The target is a DUF427 domain-containing protein from Cellulomonas cellasea.

Target sequence: MTELSLVWRIAQHGWAECELETPDGRVVVPASYVTDAPENLLSGLTHVCAWDGSTTFTFVGEPAEYRWTLTAAAGVLEVAIEHRAGTAGAGSLWAPAWSGASALSTFARVSVRAFDAVLHEHGPSSYEQVWGRPFPAAELDGLRSAWRRLRASGA

Starting minibinder sequence: MKSNISPAEREEVIAFYRRVYARALRDSANGRDLDPEEWARAHVLRYAERNGILEEDAEEVIEEVRR

All structures and outcomes described here are computed, and none rests on experimental measurement.

## Design 1

Binder Glu12 to Met with His43 to Trp is predicted to bind far worse than the starting sequence. No reliable pose emerges. Glu12 originally rests on target Ala88, while His43 hydrogen-bonds to target Trp15, Ser32 and the His13 backbone. Tryptophan may be too bulky there, although the two effects cannot be separated.

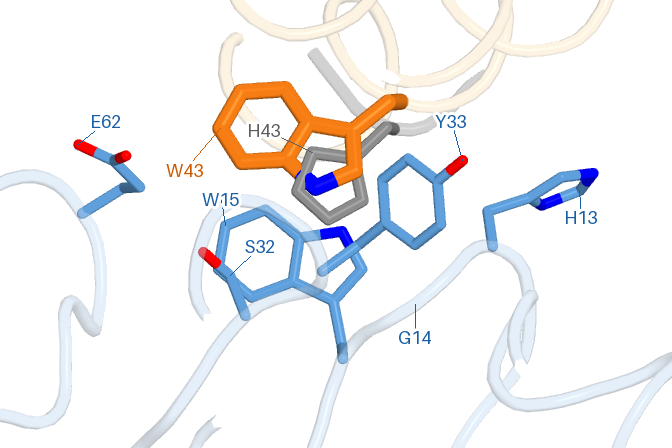
His43 to Trp near target His13, Trp15 and Ser32, with the old side chain gray, the new one orange and target residues blue. These views use one predicted model apiece and draw its polar contacts as dashes; the discussion ignores those that don't recur across predictions.

## Design 2

With Arg19 to Lys and Ala24 to Leu, predicted affinity falls sharply. Lys19 loses arginine's packing on target Val34. Leu24 packs against target Tyr33, replacing a backbone hydrogen bond, while binder Val20 loses both target residues. The larger leucine may displace the first helix.

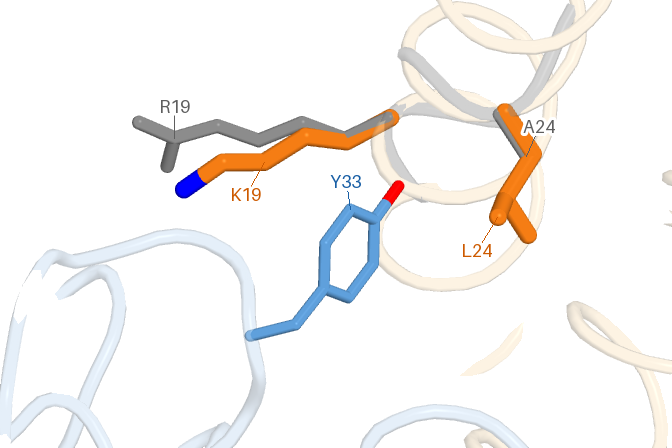
Arg19 to Lys and Ala24 to Leu with target Tyr33, the old binder superimposed on the new pose.

## Design 3

For Glu12 to Tyr with Asp33 to Asn, the predicted binding outlook is positive. Position 12 exchanges its contact with target Ala88 for packing on Pro63 and a hydrogen bond to Glu62, and binder Arg19 gains a salt bridge to that glutamate. Binder position 33 makes no stable contact in either form. Tyrosine is thus the likelier contributor, though both substitutions remove negative charge. This design becomes the parent sequence.

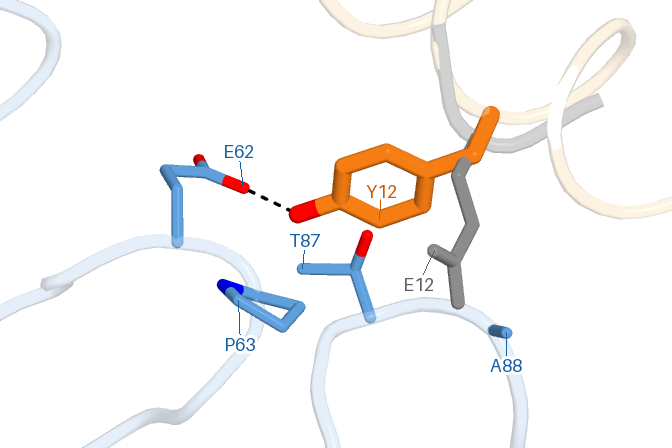
Glu12 to Tyr near target Glu62, Pro63, Thr87 and Ala88.

## Design 4

Asp27 to Trp with Trp39 to Leu likely makes a much looser binder, and the model finds no dependable pose. In the parent sequence, Asp27 hydrogen-bonds to target Tyr33 and forms a salt bridge with Arg133. Trp39 lies across target His13, Gly14, Tyr33, Trp131 and Gly132, a surface that leucine is probably too small to cover.

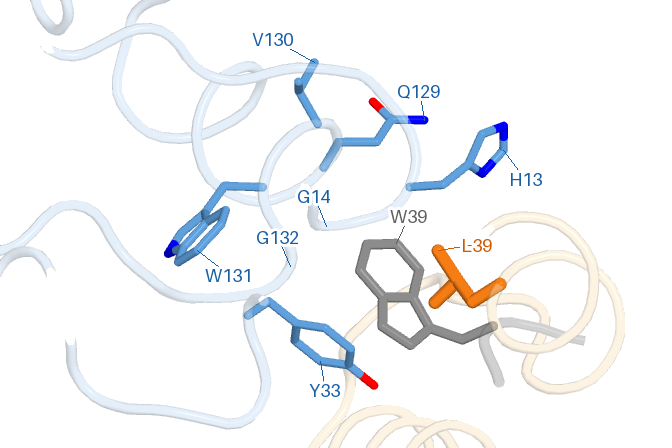
Trp39 to Leu among target His13, Gly14, Tyr33 and Trp131.

## Design 5

Arg23 to Ile with Arg46 to Pro is predicted to be far worse than the parent sequence. Ile23 still packs on target Tyr33 and Val34, but lacks arginine's hydrogen bonds to their backbone and its salt bridge with Asp36. Binder Asp27 also loses its polar contacts. Pro46 only grazes target Trp15, where arginine packed, and may distort the second helix.

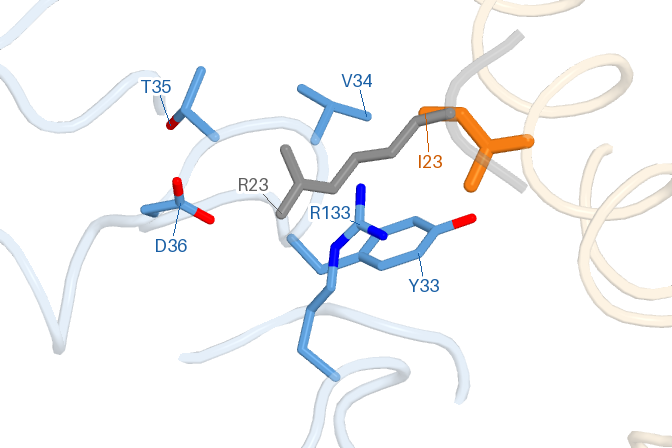
Arg23 to Ile near target Tyr33, Val34, Asp36 and Arg133.

## Design 6

Predicted affinity decreases with Trp39 to Arg and Ala42 to Gly. Arg39 keeps contact with target His13 and hydrogen-bonds to the backbone of Gln129 and Trp131, but gives up the rest of tryptophan's packing. Gly42 largely loses alanine's contact with target His13. The new polar bonds appear not to repay the lost surface.

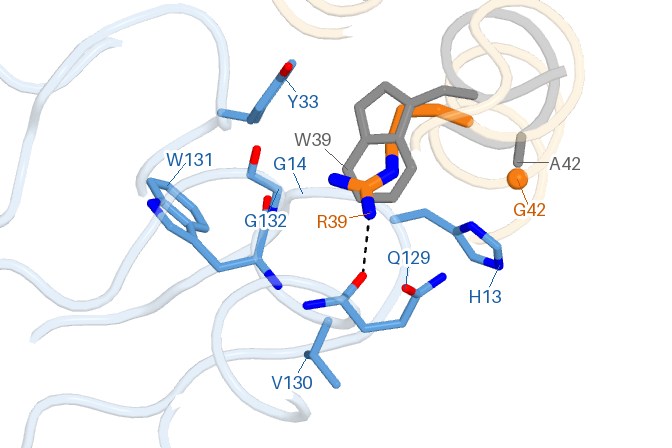
Trp39 to Arg and Ala42 to Gly near target His13, Gln129 and Trp131.

## Design 7

Val20 to Ile with His43 to Asn has a strongly negative predicted binding outlook. Ile20 adds target Tyr33 to valine's contact with Val34. Asn43 retains the hydrogen bonds to target His13 and Trp15 but loses Gly14 and Ser32. Asparagine may underfill this site, or isoleucine may crowd its own.

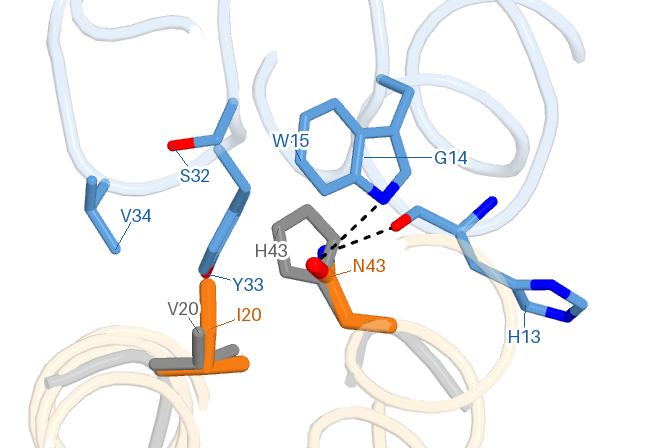
His43 to Asn and Val20 to Ile near target Trp15, Ser32, Tyr33 and Val34.

## Design 8

Ala24 to Leu with Ala42 to Val is expected to loosen binding greatly. Leu24 packs on target Tyr33, which alanine only brushes, and Val42 keeps the contact with target His13. These contacts do not explain the decline. Both Leu24 designs fare badly, suggesting limited room at that position.

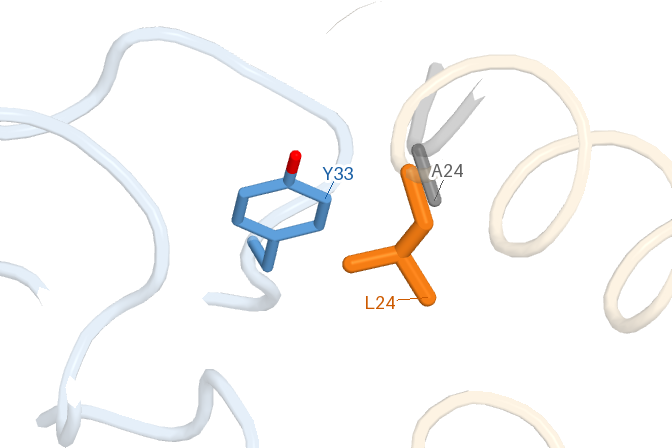
Ala24 to Leu beside target Tyr33.

## Design 9

Relative to the parent sequence, Arg23 to Ser with Arg32 to His is predicted to be far worse. The complex has no well-defined pose. The replaced arginines form salt bridges with target Asp36 and Glu128, respectively, and neither a short serine nor a mostly neutral histidine is likely to reproduce them.

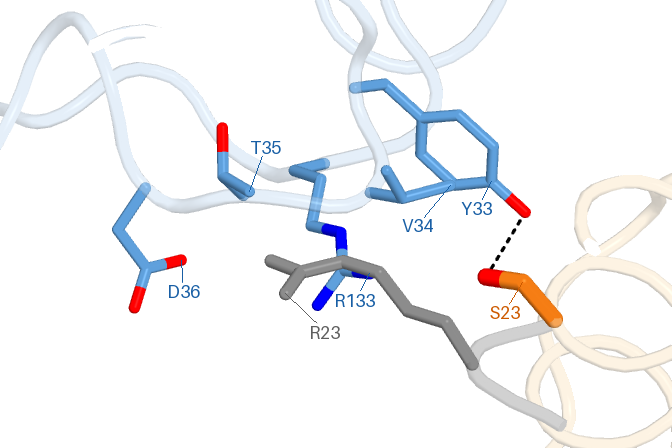
Arg23 to Ser near target Tyr33, Val34, Asp36 and Arg133.

## Design 10

The variant carrying Phe16 to Ala and Arg23 to Ser has lower predicted affinity. Ala16 gives up phenylalanine's packing on target Trp15 and scarcely reaches Glu62. Ser23 hydrogen-bonds to target Tyr33 and Arg133 but loses the Asp36 salt bridge and the packing on Tyr33 and Val34. Both shorter side chains probably leave useful surface uncovered.

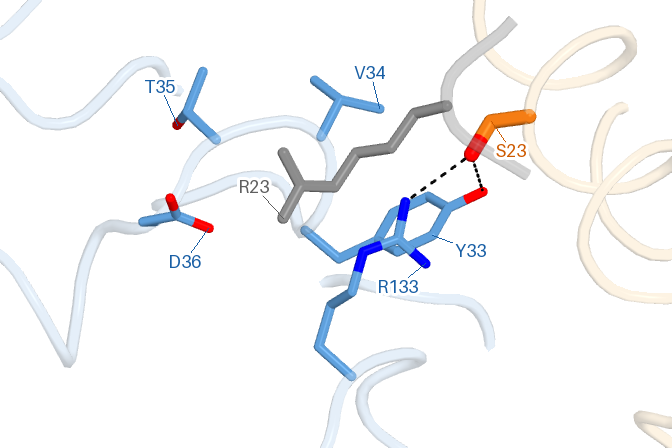
Arg23 to Ser with target Tyr33, Val34, Asp36 and Arg133.

## Design 11

The predicted outlook for Asp27 to Ala with Leu34 to Met is strongly negative, and no convincing pose is found. Binder Leu34 makes only marginal contact with target Tyr33 and Gly132. The likelier cause is removal of the Asp27 carboxylate, which engages target Tyr33 and Arg133.

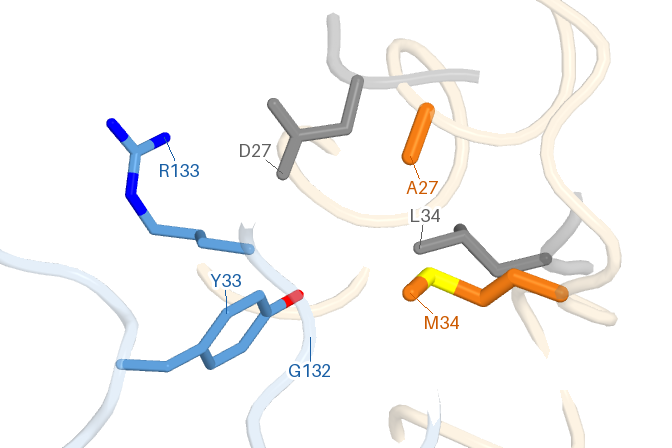
Asp27 to Ala and Leu34 to Met near target Tyr33, Gly132 and Arg133.

## Design 12

Arg23 to Lys with His43 to Met likely yields a tighter binder. Lys23 preserves the salt bridge to target Asp36, the packing on Tyr33 and Val34, and the hydrogen bond to the Tyr33 backbone. Met43 gives up histidine's hydrogen bonds but packs more widely, adding target His13 and Tyr33 to Gly14, Trp15 and Ser32. Its flexible, nonpolar chain may fit this surface better, though neither substitution is tested alone. Both enter the parent sequence.

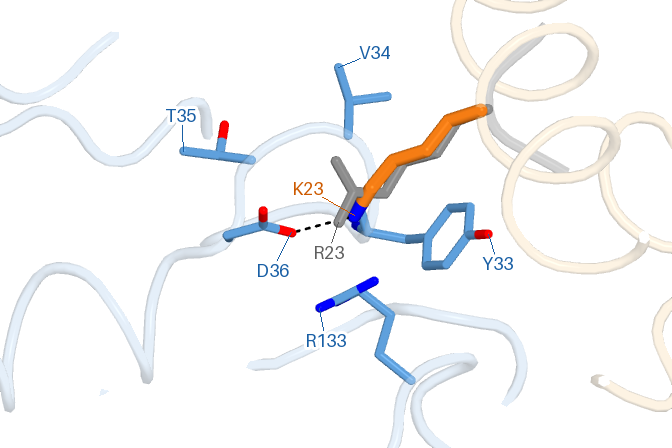
Arg23 to Lys near target Tyr33, Val34, Asp36 and Arg133.

## Design 13

Phe16 to His with Trp39 to Thr is predicted to bind far worse than the new parent sequence, with no reliable pose. Phe16 had packed on target Trp15, Val34 and Glu62, and Trp39 on the patch around target His13 and Trp131. Smaller, more polar replacements probably weaken both areas.

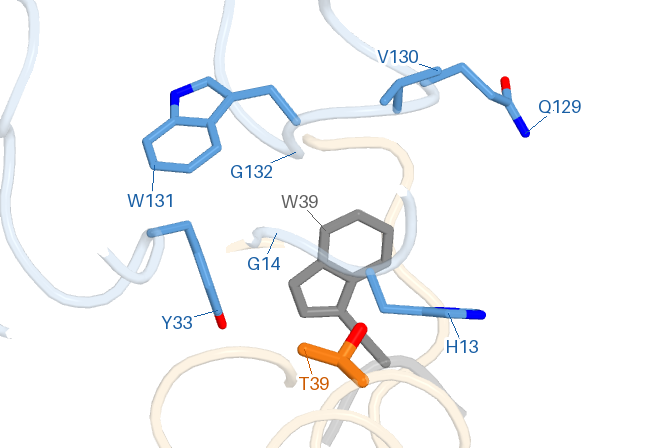
Trp39 to Thr among target His13, Gly14, Tyr33 and Trp131.

## Design 14

With Lys23 to Glu and Met43 to Leu, predicted affinity drops steeply. Glu23 forms a salt bridge with target Arg133 but loses Asp36 and Val34, suggesting that the acidic partner matters more. Leu43 keeps most of methionine's packing and adds a backbone hydrogen bond to target Trp15, but misses Ser32. Its branched shape may also contribute.

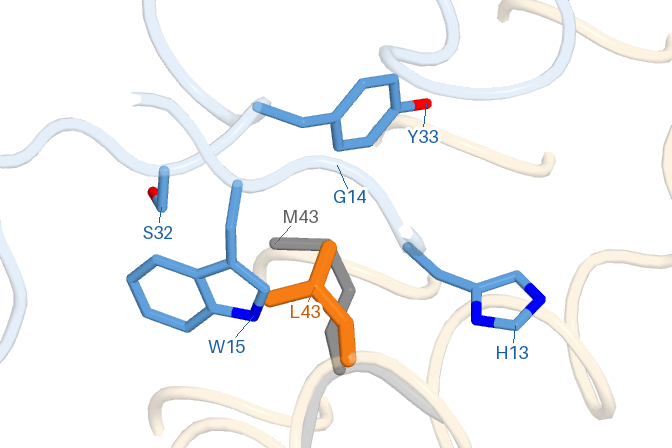
Met43 to Leu near target His13, Gly14, Trp15, Ser32 and Tyr33.

## Design 15

Trp39 to Gln with Asn51 to Ala gives a strongly negative predicted binding outlook. Gln39 makes only faint contact with target His13, Gly14 and Tyr33, and none with Trp131 or Gly132. Ala51 loses an already marginal contact with target Glu62 and Pro63, so the missing indole ring is the more plausible cause.

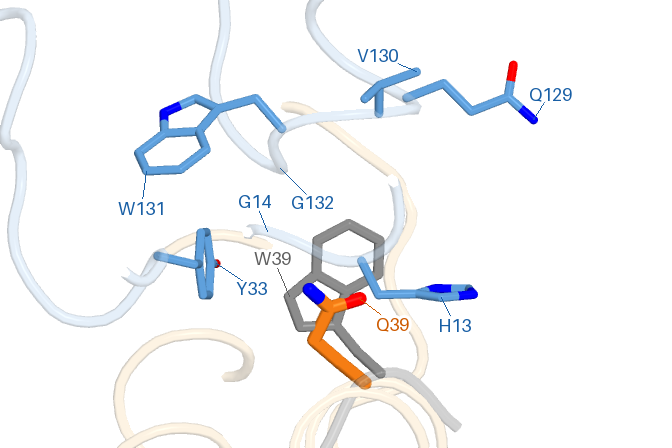
Trp39 to Gln among target His13, Gly14, Tyr33 and Trp131.

## Design 16

Arg32 to Tyr with Arg46 to Gly is expected to tighten binding. In this parent sequence, Arg32 packs on target Glu128 and Pro134 without a salt bridge. Tyr32 instead packs on target Arg133 and Pro134, where a neutral ring may suit the positive charge better. Gly46 nearly loses contact with target Trp15, so arginine's packing there appears dispensable. Both substitutions are carried forward, with their separate effects unresolved.

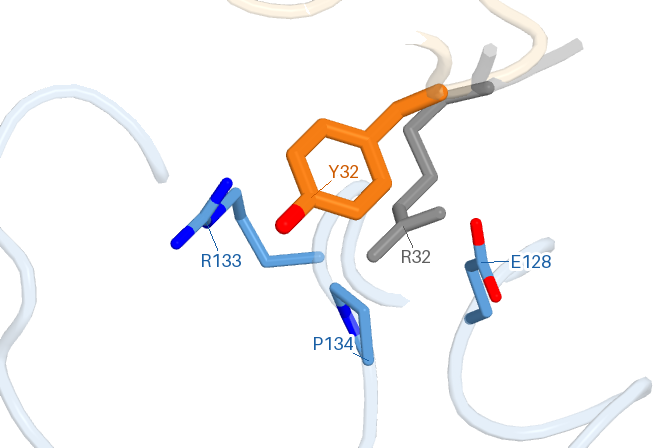
Arg32 to Tyr near target Glu128, Arg133 and Pro134.

## Design 17

Phe16 to Lys with Tyr32 to Lys is predicted to be far worse than the updated parent sequence. Lys16 gains a salt bridge to target Glu62 but leaves Trp15 and Val34, while binder Tyr12 and Arg19 lose their polar bonds to that glutamate. Lys32 trades target Arg133 and Pro134 for Glu128. Charge seems a poor replacement for aromatic packing here.

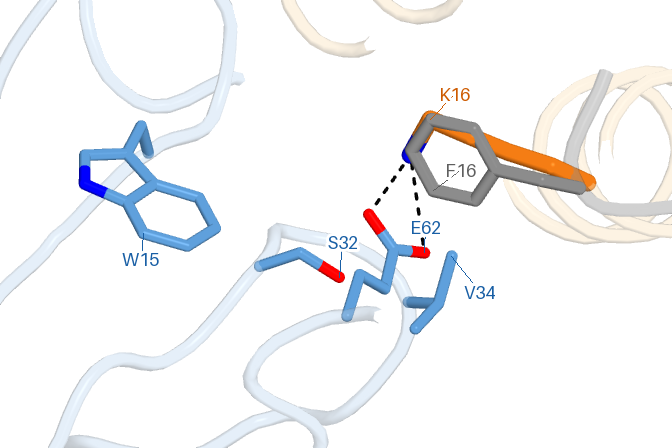
Phe16 to Lys near target Trp15, Ser32, Val34 and Glu62.

## Design 18

Predicted affinity declines greatly with Trp39 to His and Arg50 to Met. Met50 packs on target Trp15 as arginine does. His39 keeps target His13 and Tyr33 but loses Gly14, Trp131 and Gly132, suggesting that its smaller ring cannot span the site.

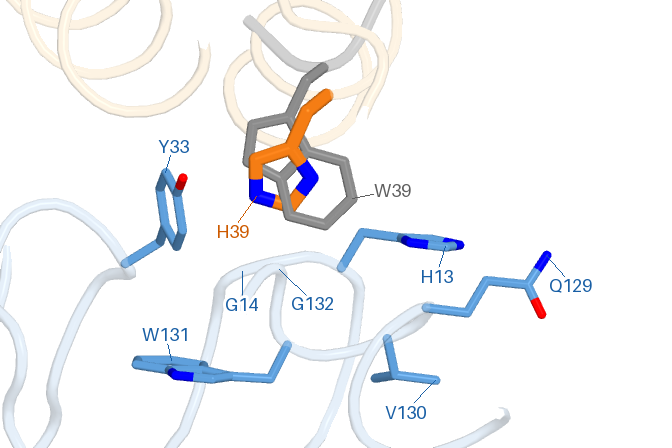
Trp39 to His among target His13, Gly14, Tyr33 and Trp131.

## Final sequence and target preferences

Design 16 is the best overall, with a confidently modelled interface and far better predicted binding than the start. It carries Glu12 to Tyr, Arg23 to Lys, Arg32 to Tyr, Asp33 to Asn, His43 to Met and Arg46 to Gly.

Final sequence: MKSNISPAEREYVIAFYRRVYAKALRDSANGYNLDPEEWARAMVLGYAERNGILEEDAEEVIEEVRR

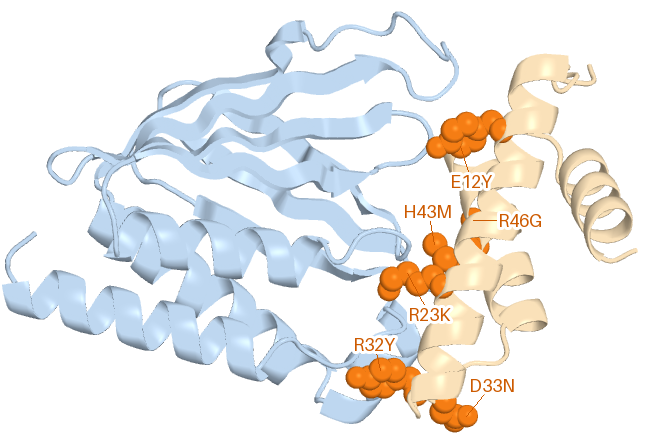
The final complex, with the target pale blue, the binder pale orange and side chains that differ from the start as orange spheres.

Because every design changes two residues, preferences at single positions are inferences. The predictions favor broad aromatic packing, most consistently binder Trp39 across target His13, Gly14, Tyr33, Trp131 and Gly132. Every design replacing it fares worse. They also favor binder Phe16 against target Trp15 and Val34, Tyr12 at target Glu62 and Pro63, and Tyr32 against target Arg133 and Pro134. Binder Tyr47, never varied, also packs on target Trp15, Glu62 and Pro63. At binder position 43, flexible methionine is favored beside target Trp15 and Ser32, with histidine tolerated.

The favored charges are a long basic side chain at binder position 23 for target Asp36, Asp27 for target Arg133 and Tyr33, and Arg19 for target Glu62. The predictions argue against smaller or polar replacements for binder Trp39 and Phe16, removal of the charge at 23 or 27, and tryptophan, asparagine or leucine at 43. They also disfavor enlarging binder Ala24 or Ala42 and placing proline at position 46 in the second helix.